Reshaping an antibody against L-rhamnose mutarotase

The target is a bacterial L-rhamnose mutarotase: MARVGFTMKIKPEYREEYLKIHENVDHPLIDEYRRLGVNNYAIYLAEDGTLFAFLECDDFEAYKKAVEGSPNQKAWGTKVYHMFDIKPDQPGGLVMLTEAFHMDQKTP

The starting antibody Fv, numbered sequentially along each chain, was: VH: QVQLKESGPDLVQPSQTLSLTCTVSGFSPSNVSDHWVRQPPGKGLEWVGTLTSYGDTYYNSALKSRLSISRDTSKNQVFLKLSSLETEDTAMYYCTRGYSFLFIGPVLTYWGQGTSVTVSS VL: DIQMTQTTSSLSASLGDRVTFSCRASQDIDKDVNWYQQKPDGTVKLLIFYTLLLYSGVPSRFSGSGSGTDYSLTIANLEQEDFATYFCQQDFDYPLTFGSGTKLEIK

Modelled complex:
């Protein structure tokens, strides 16, 4: 089980559009994520346009390999790419985070 | 200030091995795809090969038996080796890099200035 | 291997013109086409990826379109800096392949 955190940034004027489009994420993309073992994927949006993303997956290297060139991922990208302040394919557009704390789900 | 800079010999002989280095600055070596593209004199661009973010290599079919692409992430460098050189390997050689994480596949986003290689006896 | 065909090797045009570059794939590539500009000094830059997405910093007079096997790049209102060679490239399957390029020359 891999836990992955990262940030991206949209232009603040796209905040409402970003939230609205994510009410109905393409079903084929969601199905692909499930097949790849993505169990827990959340994106949080701050007022300044900063996106905080977290996901859990069974095998992060396999996930990375599968989304590279994925038709479903590209199709989704065409809907959101214009919203990004620093594009995700540029330095600083997608910033990987270090996990500082994780509380286990297990109880005594 | 992303910069990619190719370096290596400008003149080599047939049957020798070409060794080129791409040195990258202003760009993290994490979650990147690295590529080599060449252009013979007066001709178009030809993809040479790709080293993906997950470590797999893909090579031009015509070059595959003679070609090796590798990376040193600690130095932010990418390498090309092409053995058994032929005069037809004379070309401008470019390195390119892009992110291949989450949204977009391996797009040849950032390009070096290119380095000229002549294969002549 | 997927062949990318640019049948026109050169085009002539004047400043202010609109030009369109054509590119045909040997099979359906599901819009997975990128476009590059190469200046006479050899400098190569990405213009458009995935048929229609304009790369950061590229002027809005550049646009792309297409689907299936047929793709195009359009430059509206040509400027002096646009006289260069233009390549399409498919990113659908390995090996990655380029078209042969179309050189845009000043009339």
């Amino acid at each position: 089980m891999a836990r992955v955190g990262f940030t991206m940034k949209i232009k603040p004027e796209y905040r409402e559009e970003y939230l609205k489009i994510h009410e109905n994420v393409d079903h084929p993309l969601i199905d692909e994520y499930r097949r790849l073992g993505v169990n827990n994927y959340a994106i949080y949006l701050a007022e300044d346009g900063t996106l905080f993303a977290f996901l859990e997956c069974d095998d992060f290297e396999a996930y990375k390999k599968a989304v590279e060139g994925s038709p479903n991922q590209k199709a989704w990208g065409t809907k959101v790419y214009h919203m990004f302040d620093i594009k995700p394919d540029q330095p600083g557009g997608l910033v990987m985070l270090t996990e500082a704390f994780h509380m286990d789900q297990k109880t005594p | 200030q992303v910069q990619l800079k190719e370096s290596g010999p400008d003149l080599v002989q047939p049957s020798q091995t070409l060794s080129l280095t791409c040195t990258v600055s202003g760009f993290s070596p994490s979650n990147v795809s690295d590529h080599w593209v060449r252009q013979p004199p007066g001709k178009g661009l030809e993809w040479v090969g790709t080293l993906t973010s997950y470590g797999d290599t893909y090579y031009n079919s015509a070059l595959k038996s003679r070609l090796s692409i590798s990376r040193d992430t600690s130095k932010n460098q990418v390498f090309l080796k092409l053995s058994s050189l032929e005069t037809e390997d004379t070309a401008m050689y470019y390195c390119t890099r892009g992110y291949s994480f989450l949204f977009i596949g391996p797009v040849l986003t950032y390009w070096g200035q290119g380095t000229s290689v002549t294969v002549s006896s | 291997d997927i062949q990318m065909t640019q049948t026109t090797s050169s085009l002539s045009a004047s400043l202010g013109d609109r030009v369109t570059f054509s590119c045909r794939a040997s099979q359906d590539i599901d819009k997975d086409v990128n476009w590059y500009q190469q200046k006479p000094d050899g400098t190569v830059k990405l213009l458009i990826f995935y048929t229609l997405l304009l790369y950061s910093g590229v002027p809005s007079r550049f646009s792309g379109s297409g689907s299936g096997t047929d793709y195009s790049l359009t430059i509206a209102n040509l400027e002096q800096e646009d006289f260069a060679t233009y390549f399409c490239q498919q990113d659908f399957d390995y090996p990655l392949t380029f078209g042969s390029g179309t050189k845009l020359e000043i009339k």

All structures and outcomes here were computed rather than measured, with each effect inferred by comparing predicted interfaces.

The first trial put tryptophan in place of light-chain Asp32 and methionine in place of light-chain Phe49. The design was far less likely to bind, by the model, which could not place it reliably. Asp32 had formed a salt bridge with the target's Lys74, and Phe49 had rested against its Tyr81. Losing either the charge or the ring could have been responsible.

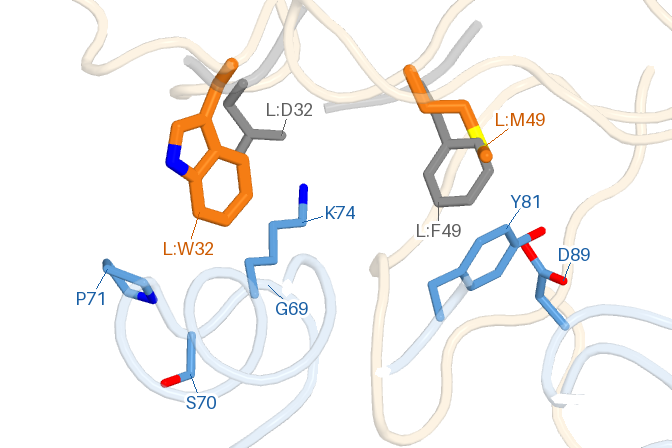
Light-chain Trp32 and Met49 near target Lys74 and Tyr81, with old side chains gray, new ones orange and target residues blue. Here and below, any dashes link polar atoms that lie close in one sampled model; the text goes by what most predictions agree on, which may be fewer bonds.

Glutamine in place of heavy-chain Tyr110 ranked lower than the starting design. The tyrosine had only grazed the target loop at Asp89, Gln90 and Pro91, and glutamine made no lasting contact. Heavy-chain Asn31 also lost its hydrogen bond to target Lys64, so the ring may have helped position the binder.

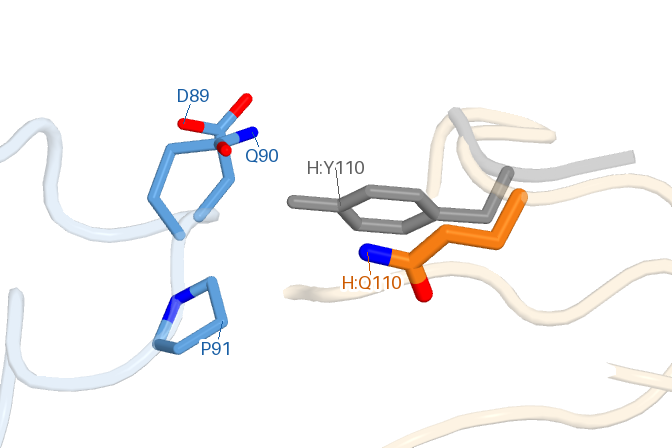
Glutamine in place of heavy-chain Tyr110, beside target Asp89, Gln90 and Pro91.

With valine in place of heavy-chain Ile104, predicted binding was about the same. Isoleucine had leaned on the target's Tyr81, while the shorter valine just brushed Lys74. That Tyr81 contact seemed dispensable, but the substitution was not kept.

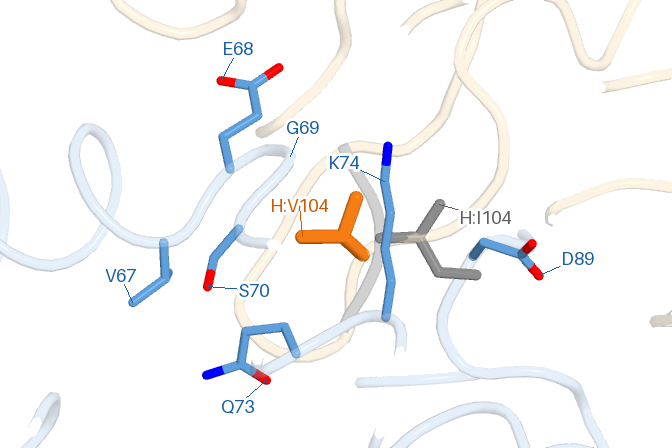
Valine in place of heavy-chain Ile104, with target Gln73, Lys74 and Asp89.

The next trial paired asparagine in place of heavy-chain Ser53 with isoleucine in place of heavy-chain Tyr99. The ranking hardly moved. Asparagine lost serine's faint contact with target Glu68, and isoleucine held Asp89 and Gln90 but not Pro88. Heavy-chain Ser100 gained a hydrogen bond to Glu68, perhaps offsetting those losses. The starting design remained the current lead.

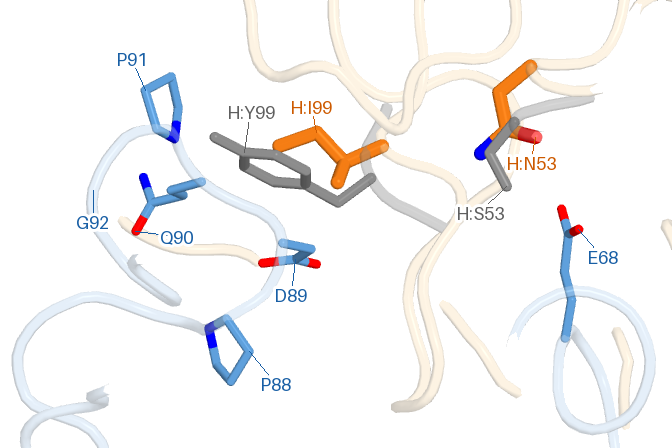
Heavy-chain Asn53 and Ile99, with target Glu68 and the loop from Pro88 to Gly92.

Glycine in place of heavy-chain Ser100, in the CDR-H3 loop, strengthened the modelled interaction and became the current lead. Serine had sat against the target's Glu68, which glycine scarcely reached, while heavy-chain Pro106 gained contact with target Asp89. Glycine allows backbone angles that other residues resist, so the loop may have settled more comfortably.

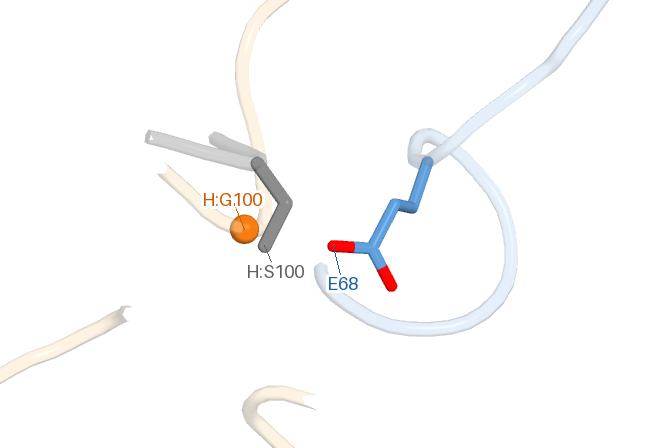
Glycine in place of heavy-chain Ser100, next to target Glu68.

Phenylalanine in place of heavy-chain Tyr54, together with glycine in place of heavy-chain Phe101, was predicted to bind more weakly. At 54, the ring stayed on the target's Lys65 but traded Glu68 for Lys64. At 101, glycine gave up a largely hydrophobic site formed by target Phe60, Lys64, Leu94 and Met96, which looked like the greater loss.

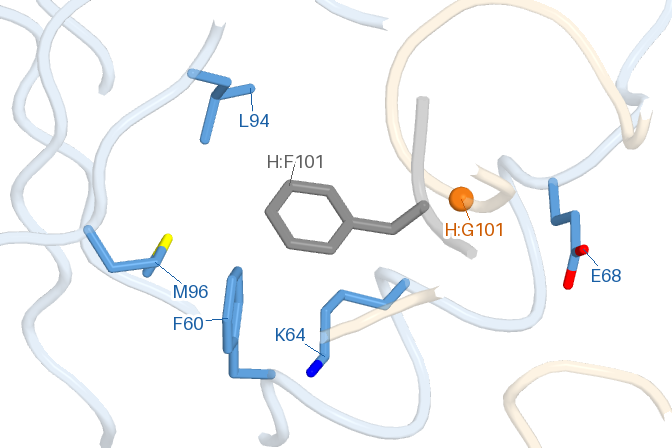
Glycine in place of heavy-chain Phe101, with target Phe60, Lys64, Leu94 and Met96.

Another trial tried glutamate in place of heavy-chain Tyr54 and histidine in place of heavy-chain Phe103. It ranked far lower, with no dependable binding position. Tyr54 had lain against target Lys65 and Glu68, and Phe103 had touched Phe84 and made a backbone hydrogen bond with Lys74. Repulsion from Glu68 or a more polar ring at 103 might explain the drop.

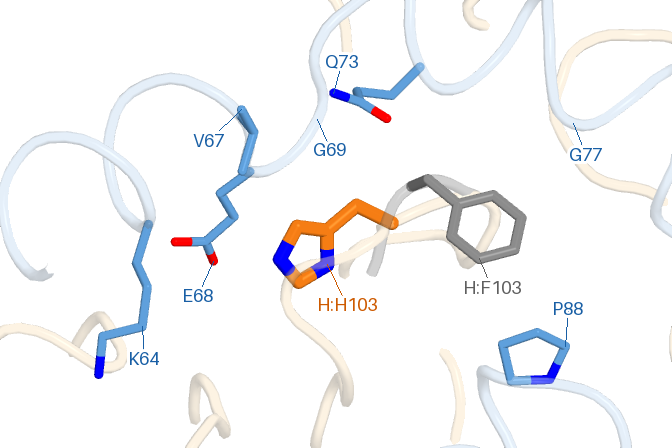
Histidine in place of heavy-chain Phe103, with target Gln73, Gly77 and Pro88.

On its own, glycine in place of heavy-chain Phe101 weakened the modelled interaction. The contacts with target Phe60, Leu94 and Met96 disappeared from that position, and heavy-chain Tyr110 lost a hydrogen bond to the Asp89 backbone. Neighbouring Leu102 picked up the target's Phe6, Phe60 and Tyr63, but apparently could not replace the ring.

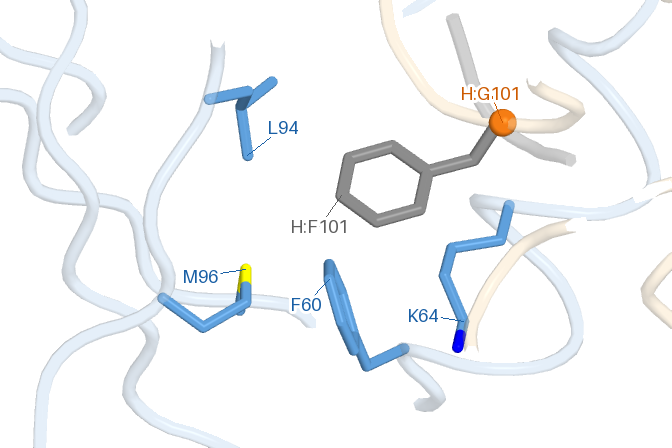
Heavy-chain Gly101 in place of phenylalanine, among target Phe60, Lys64, Leu94 and Met96.

Tyrosine in place of heavy-chain Thr52 made the design much less likely to bind, by the model, and left its placement uncertain. Threonine had only skimmed the target's Glu68. A large ring may not have fitted there, though no trustworthy structure was available to show it.

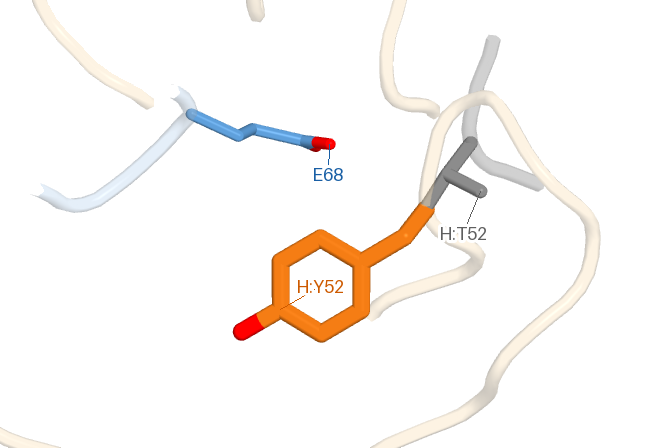
Tyrosine in place of heavy-chain Thr52, near target Glu68.

Next came phenylalanine in place of heavy-chain Tyr54 and serine in place of heavy-chain Gly100. The pair ranked lower. Phenylalanine again exchanged target Glu68 for Lys64, while serine hydrogen-bonded to Glu68. Since this reversed the earlier gain from glycine, the serine may have accounted for the decline despite its new bond.

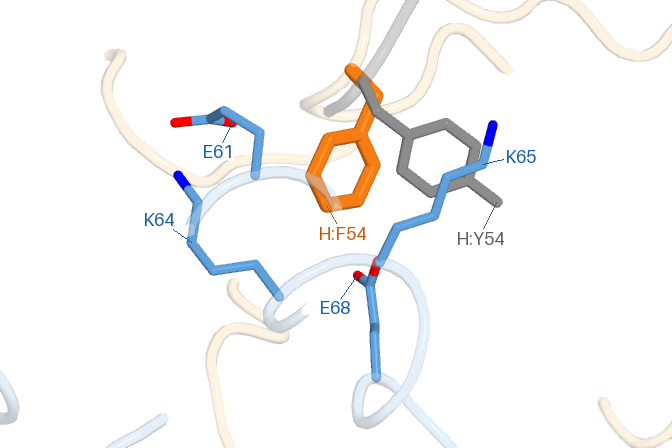
Phenylalanine in place of heavy-chain Tyr54, with target Glu61, Lys64, Lys65 and Glu68.

With isoleucine in place of heavy-chain Leu102, the design was predicted to bind more tightly. Isoleucine kept leucine's contacts with target Pro88 and Asp89 and added Leu94, while heavy-chain Phe103 reached target Val80. The two side chains are the same size, so branching nearer the backbone probably suited this hydrophobic edge. The current lead now carried Gly100 and Ile102.

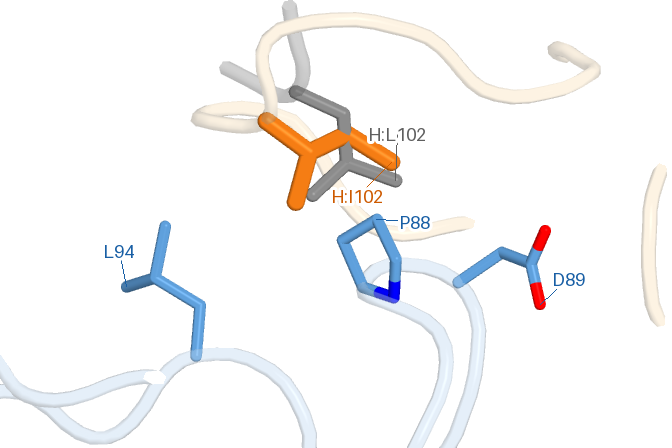
Isoleucine in place of heavy-chain Leu102, beside target Pro88, Asp89 and Leu94.

Leucine in place of heavy-chain Tyr54, combined with tryptophan in place of light-chain Phe49, ranked far lower, and the model found no convincing complex. Tyr54 had spanned target Lys64, Lys65 and Glu68, and Phe49 had met Tyr81. Leucine lacks a flat face and tryptophan needs more room, but their effects could not be separated.

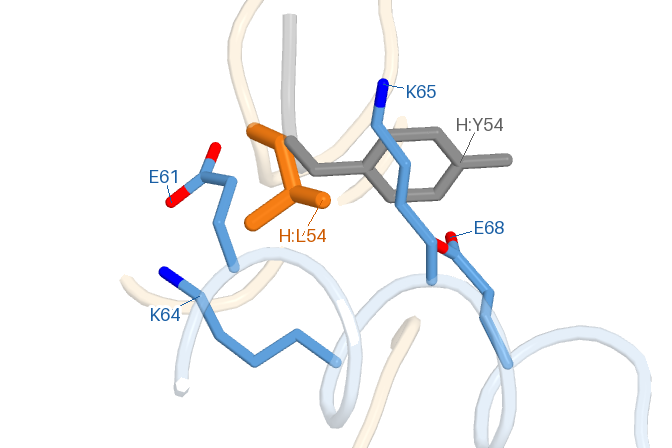
Leucine in place of heavy-chain Tyr54, with target Glu61, Lys64, Lys65 and Glu68.

Tyrosine in place of heavy-chain Phe103 was then joined by leucine in place of light-chain Asp30. The modelled interaction grew stronger. Phenylalanine had sat among target Met8, Gly77, Val80, Phe84 and Pro88, whereas tyrosine lay against Trp76 and Gly77 and hydrogen-bonded to Tyr41. Leucine settled onto target Pro71, which aspartate had hardly touched. Either the added hydroxyl or the nonpolar contact could have helped, and both substitutions entered the current lead.

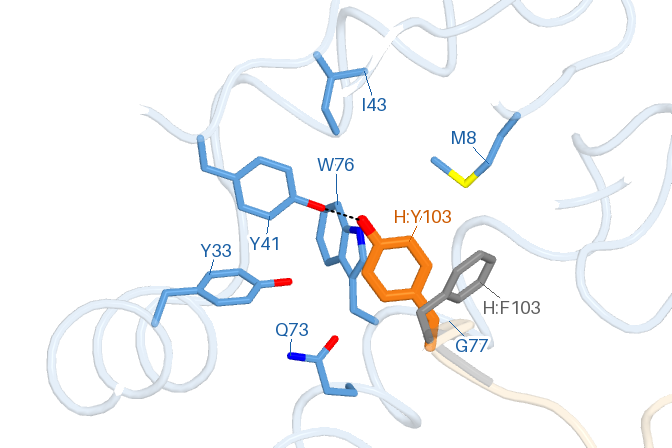
Tyrosine in place of heavy-chain Phe103, with target Tyr41, Trp76 and Gly77.

In this background, glycine in place of heavy-chain Phe101 was predicted to bind far more weakly. The phenylalanine had been nestled among target Phe6, Phe60, Lys64, Leu94 and Met96, with a backbone hydrogen bond to Glu68. Without it the antibody sat differently, and heavy-chain Ser53 lost its hydrogen bonds to target Lys64 and Glu68, suggesting that the ring anchored the wider interface.

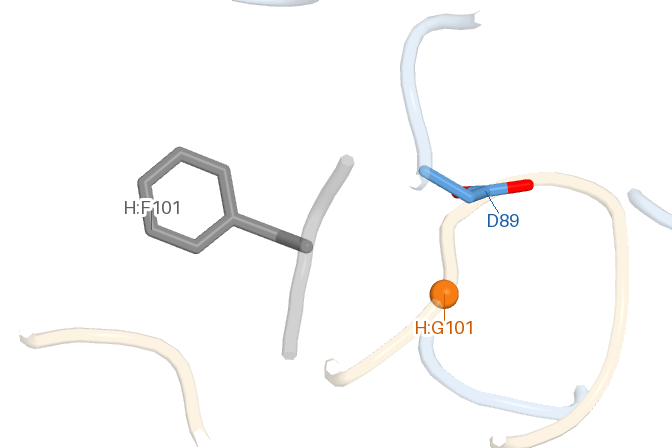
Glycine in place of heavy-chain Phe101 near target Asp89, with the old binder overlaid on the new pose.

Tyrosine in place of heavy-chain Ser33 ranked far below the current lead. Serine had made no consistent contact, and tyrosine gained a hydrogen bond to the target's Glu68. However, heavy-chain Tyr54 came away from target Lys64 and Glu68, and Ser53 lost its backbone bond to Lys64. The added bulk probably displaced these CDR-H2 residues.

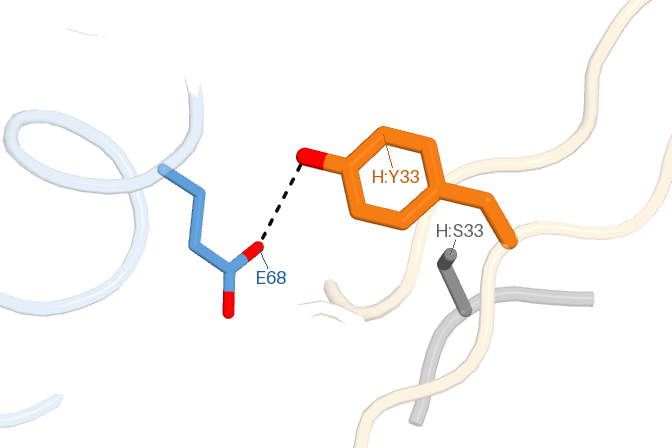
Tyrosine in place of heavy-chain Ser33, beside target Glu68.

Glycine in place of heavy-chain Phe101 plus valine in place of heavy-chain Ile104 left the modelled interaction much weaker. The hydrophobic anchor was gone and the binder moved, breaking the bond from heavy-chain Tyr103 to target Tyr41. Position 104 swapped target Lys74 and Gly77 for Tyr81 and a backbone bond to Asp89. Glycine alone had caused a similar fall.

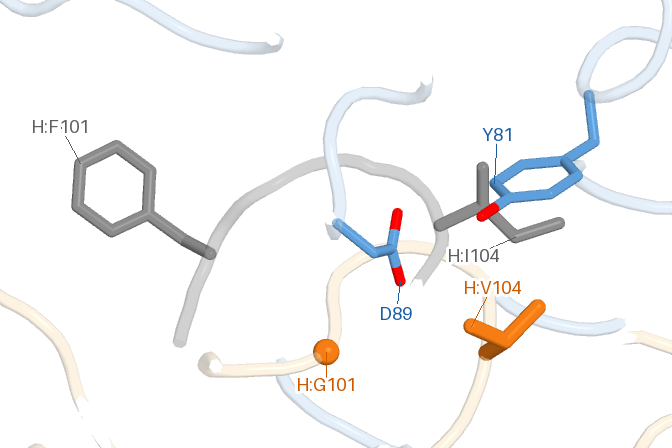
Heavy-chain Gly101 and Val104 with target Tyr81 and Asp89, the old binder overlaid on the new pose.

Phenylalanine in place of heavy-chain Tyr54 and glycine in place of heavy-chain Phe101 were also tried on this lead. The design ranked lower, though less severely than with glycine alone. Position 54 lost target Glu61, and the binder repositioned, with Gly101 forming backbone hydrogen bonds to target Gly69 and Asp89. These may have partly compensated for the missing anchor.

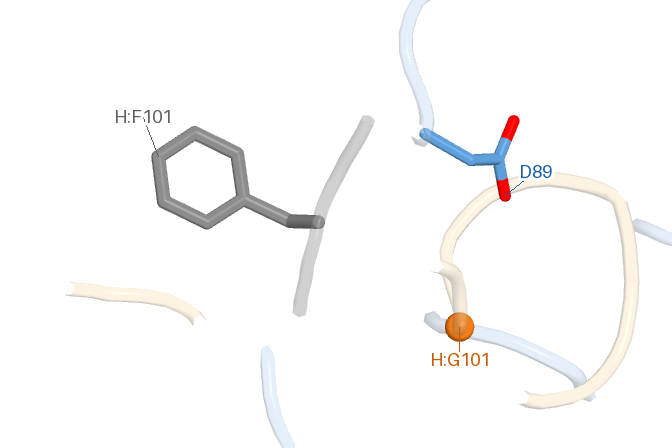
Heavy-chain Gly101 in place of phenylalanine near target Asp89, with the old binder superimposed on the new pose.

The best design overall carried heavy-chain Gly100, Ile102 and Tyr103 with light-chain Leu30. It ranked far above the start, and its predicted interface was confident.

Its sequence was: VH: QVQLKESGPDLVQPSQTLSLTCTVSGFSPSNVSDHWVRQPPGKGLEWVGTLTSYGDTYYNSALKSRLSISRDTSKNQVFLKLSSLETEDTAMYYCTRGYGFIYIGPVLTYWGQGTSVTVSS VL: DIQMTQTTSSLSASLGDRVTFSCRASQDILKDVNWYQQKPDGTVKLLIFYTLLLYSGVPSRFSGSGSGTDYSLTIANLEQEDFATYFCQQDFDYPLTFGSGTKLEIK

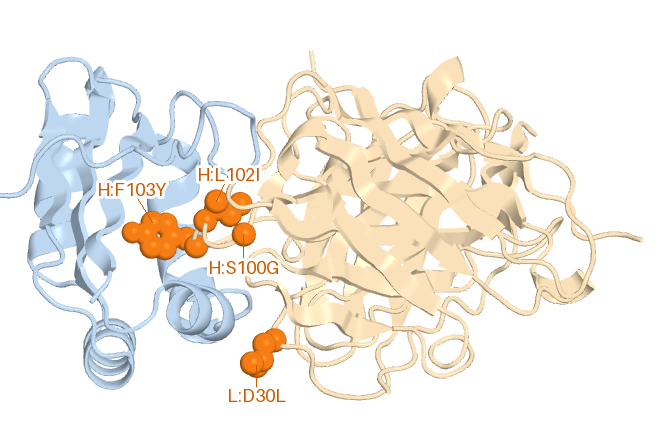
The final complex, with the target pale blue, the binder pale orange and side chains that differ from the start as orange spheres.

Against this target, the predictions favored an interface built around heavy-chain CDR-H3: a flexible glycine at 100, phenylalanine at 101 filling the target's Phe6, Phe60, Leu94 and Met96 site, and isoleucine at 102 reaching Leu94. Tyrosine was preferred to glutamine at 110, beside target Asp89 and Gln90. Heavy-chain Tyr103, bonding to target Tyr41, and light-chain Leu30, covering Pro71, were favored as a pair.

Around that core, the best design retained rings at heavy-chain 54 and light-chain 49, and salt bridges from heavy-chain Asp56 to target Lys65 and light-chain Asp32 to Lys74, though none was tested alone. The predictions argued against removing the ring at heavy-chain 101 or placing bulky tyrosines at heavy-chain 33 or 52. Extra hydrogen bonds to the target's Glu68 were not enough by themselves to lift a design's rank.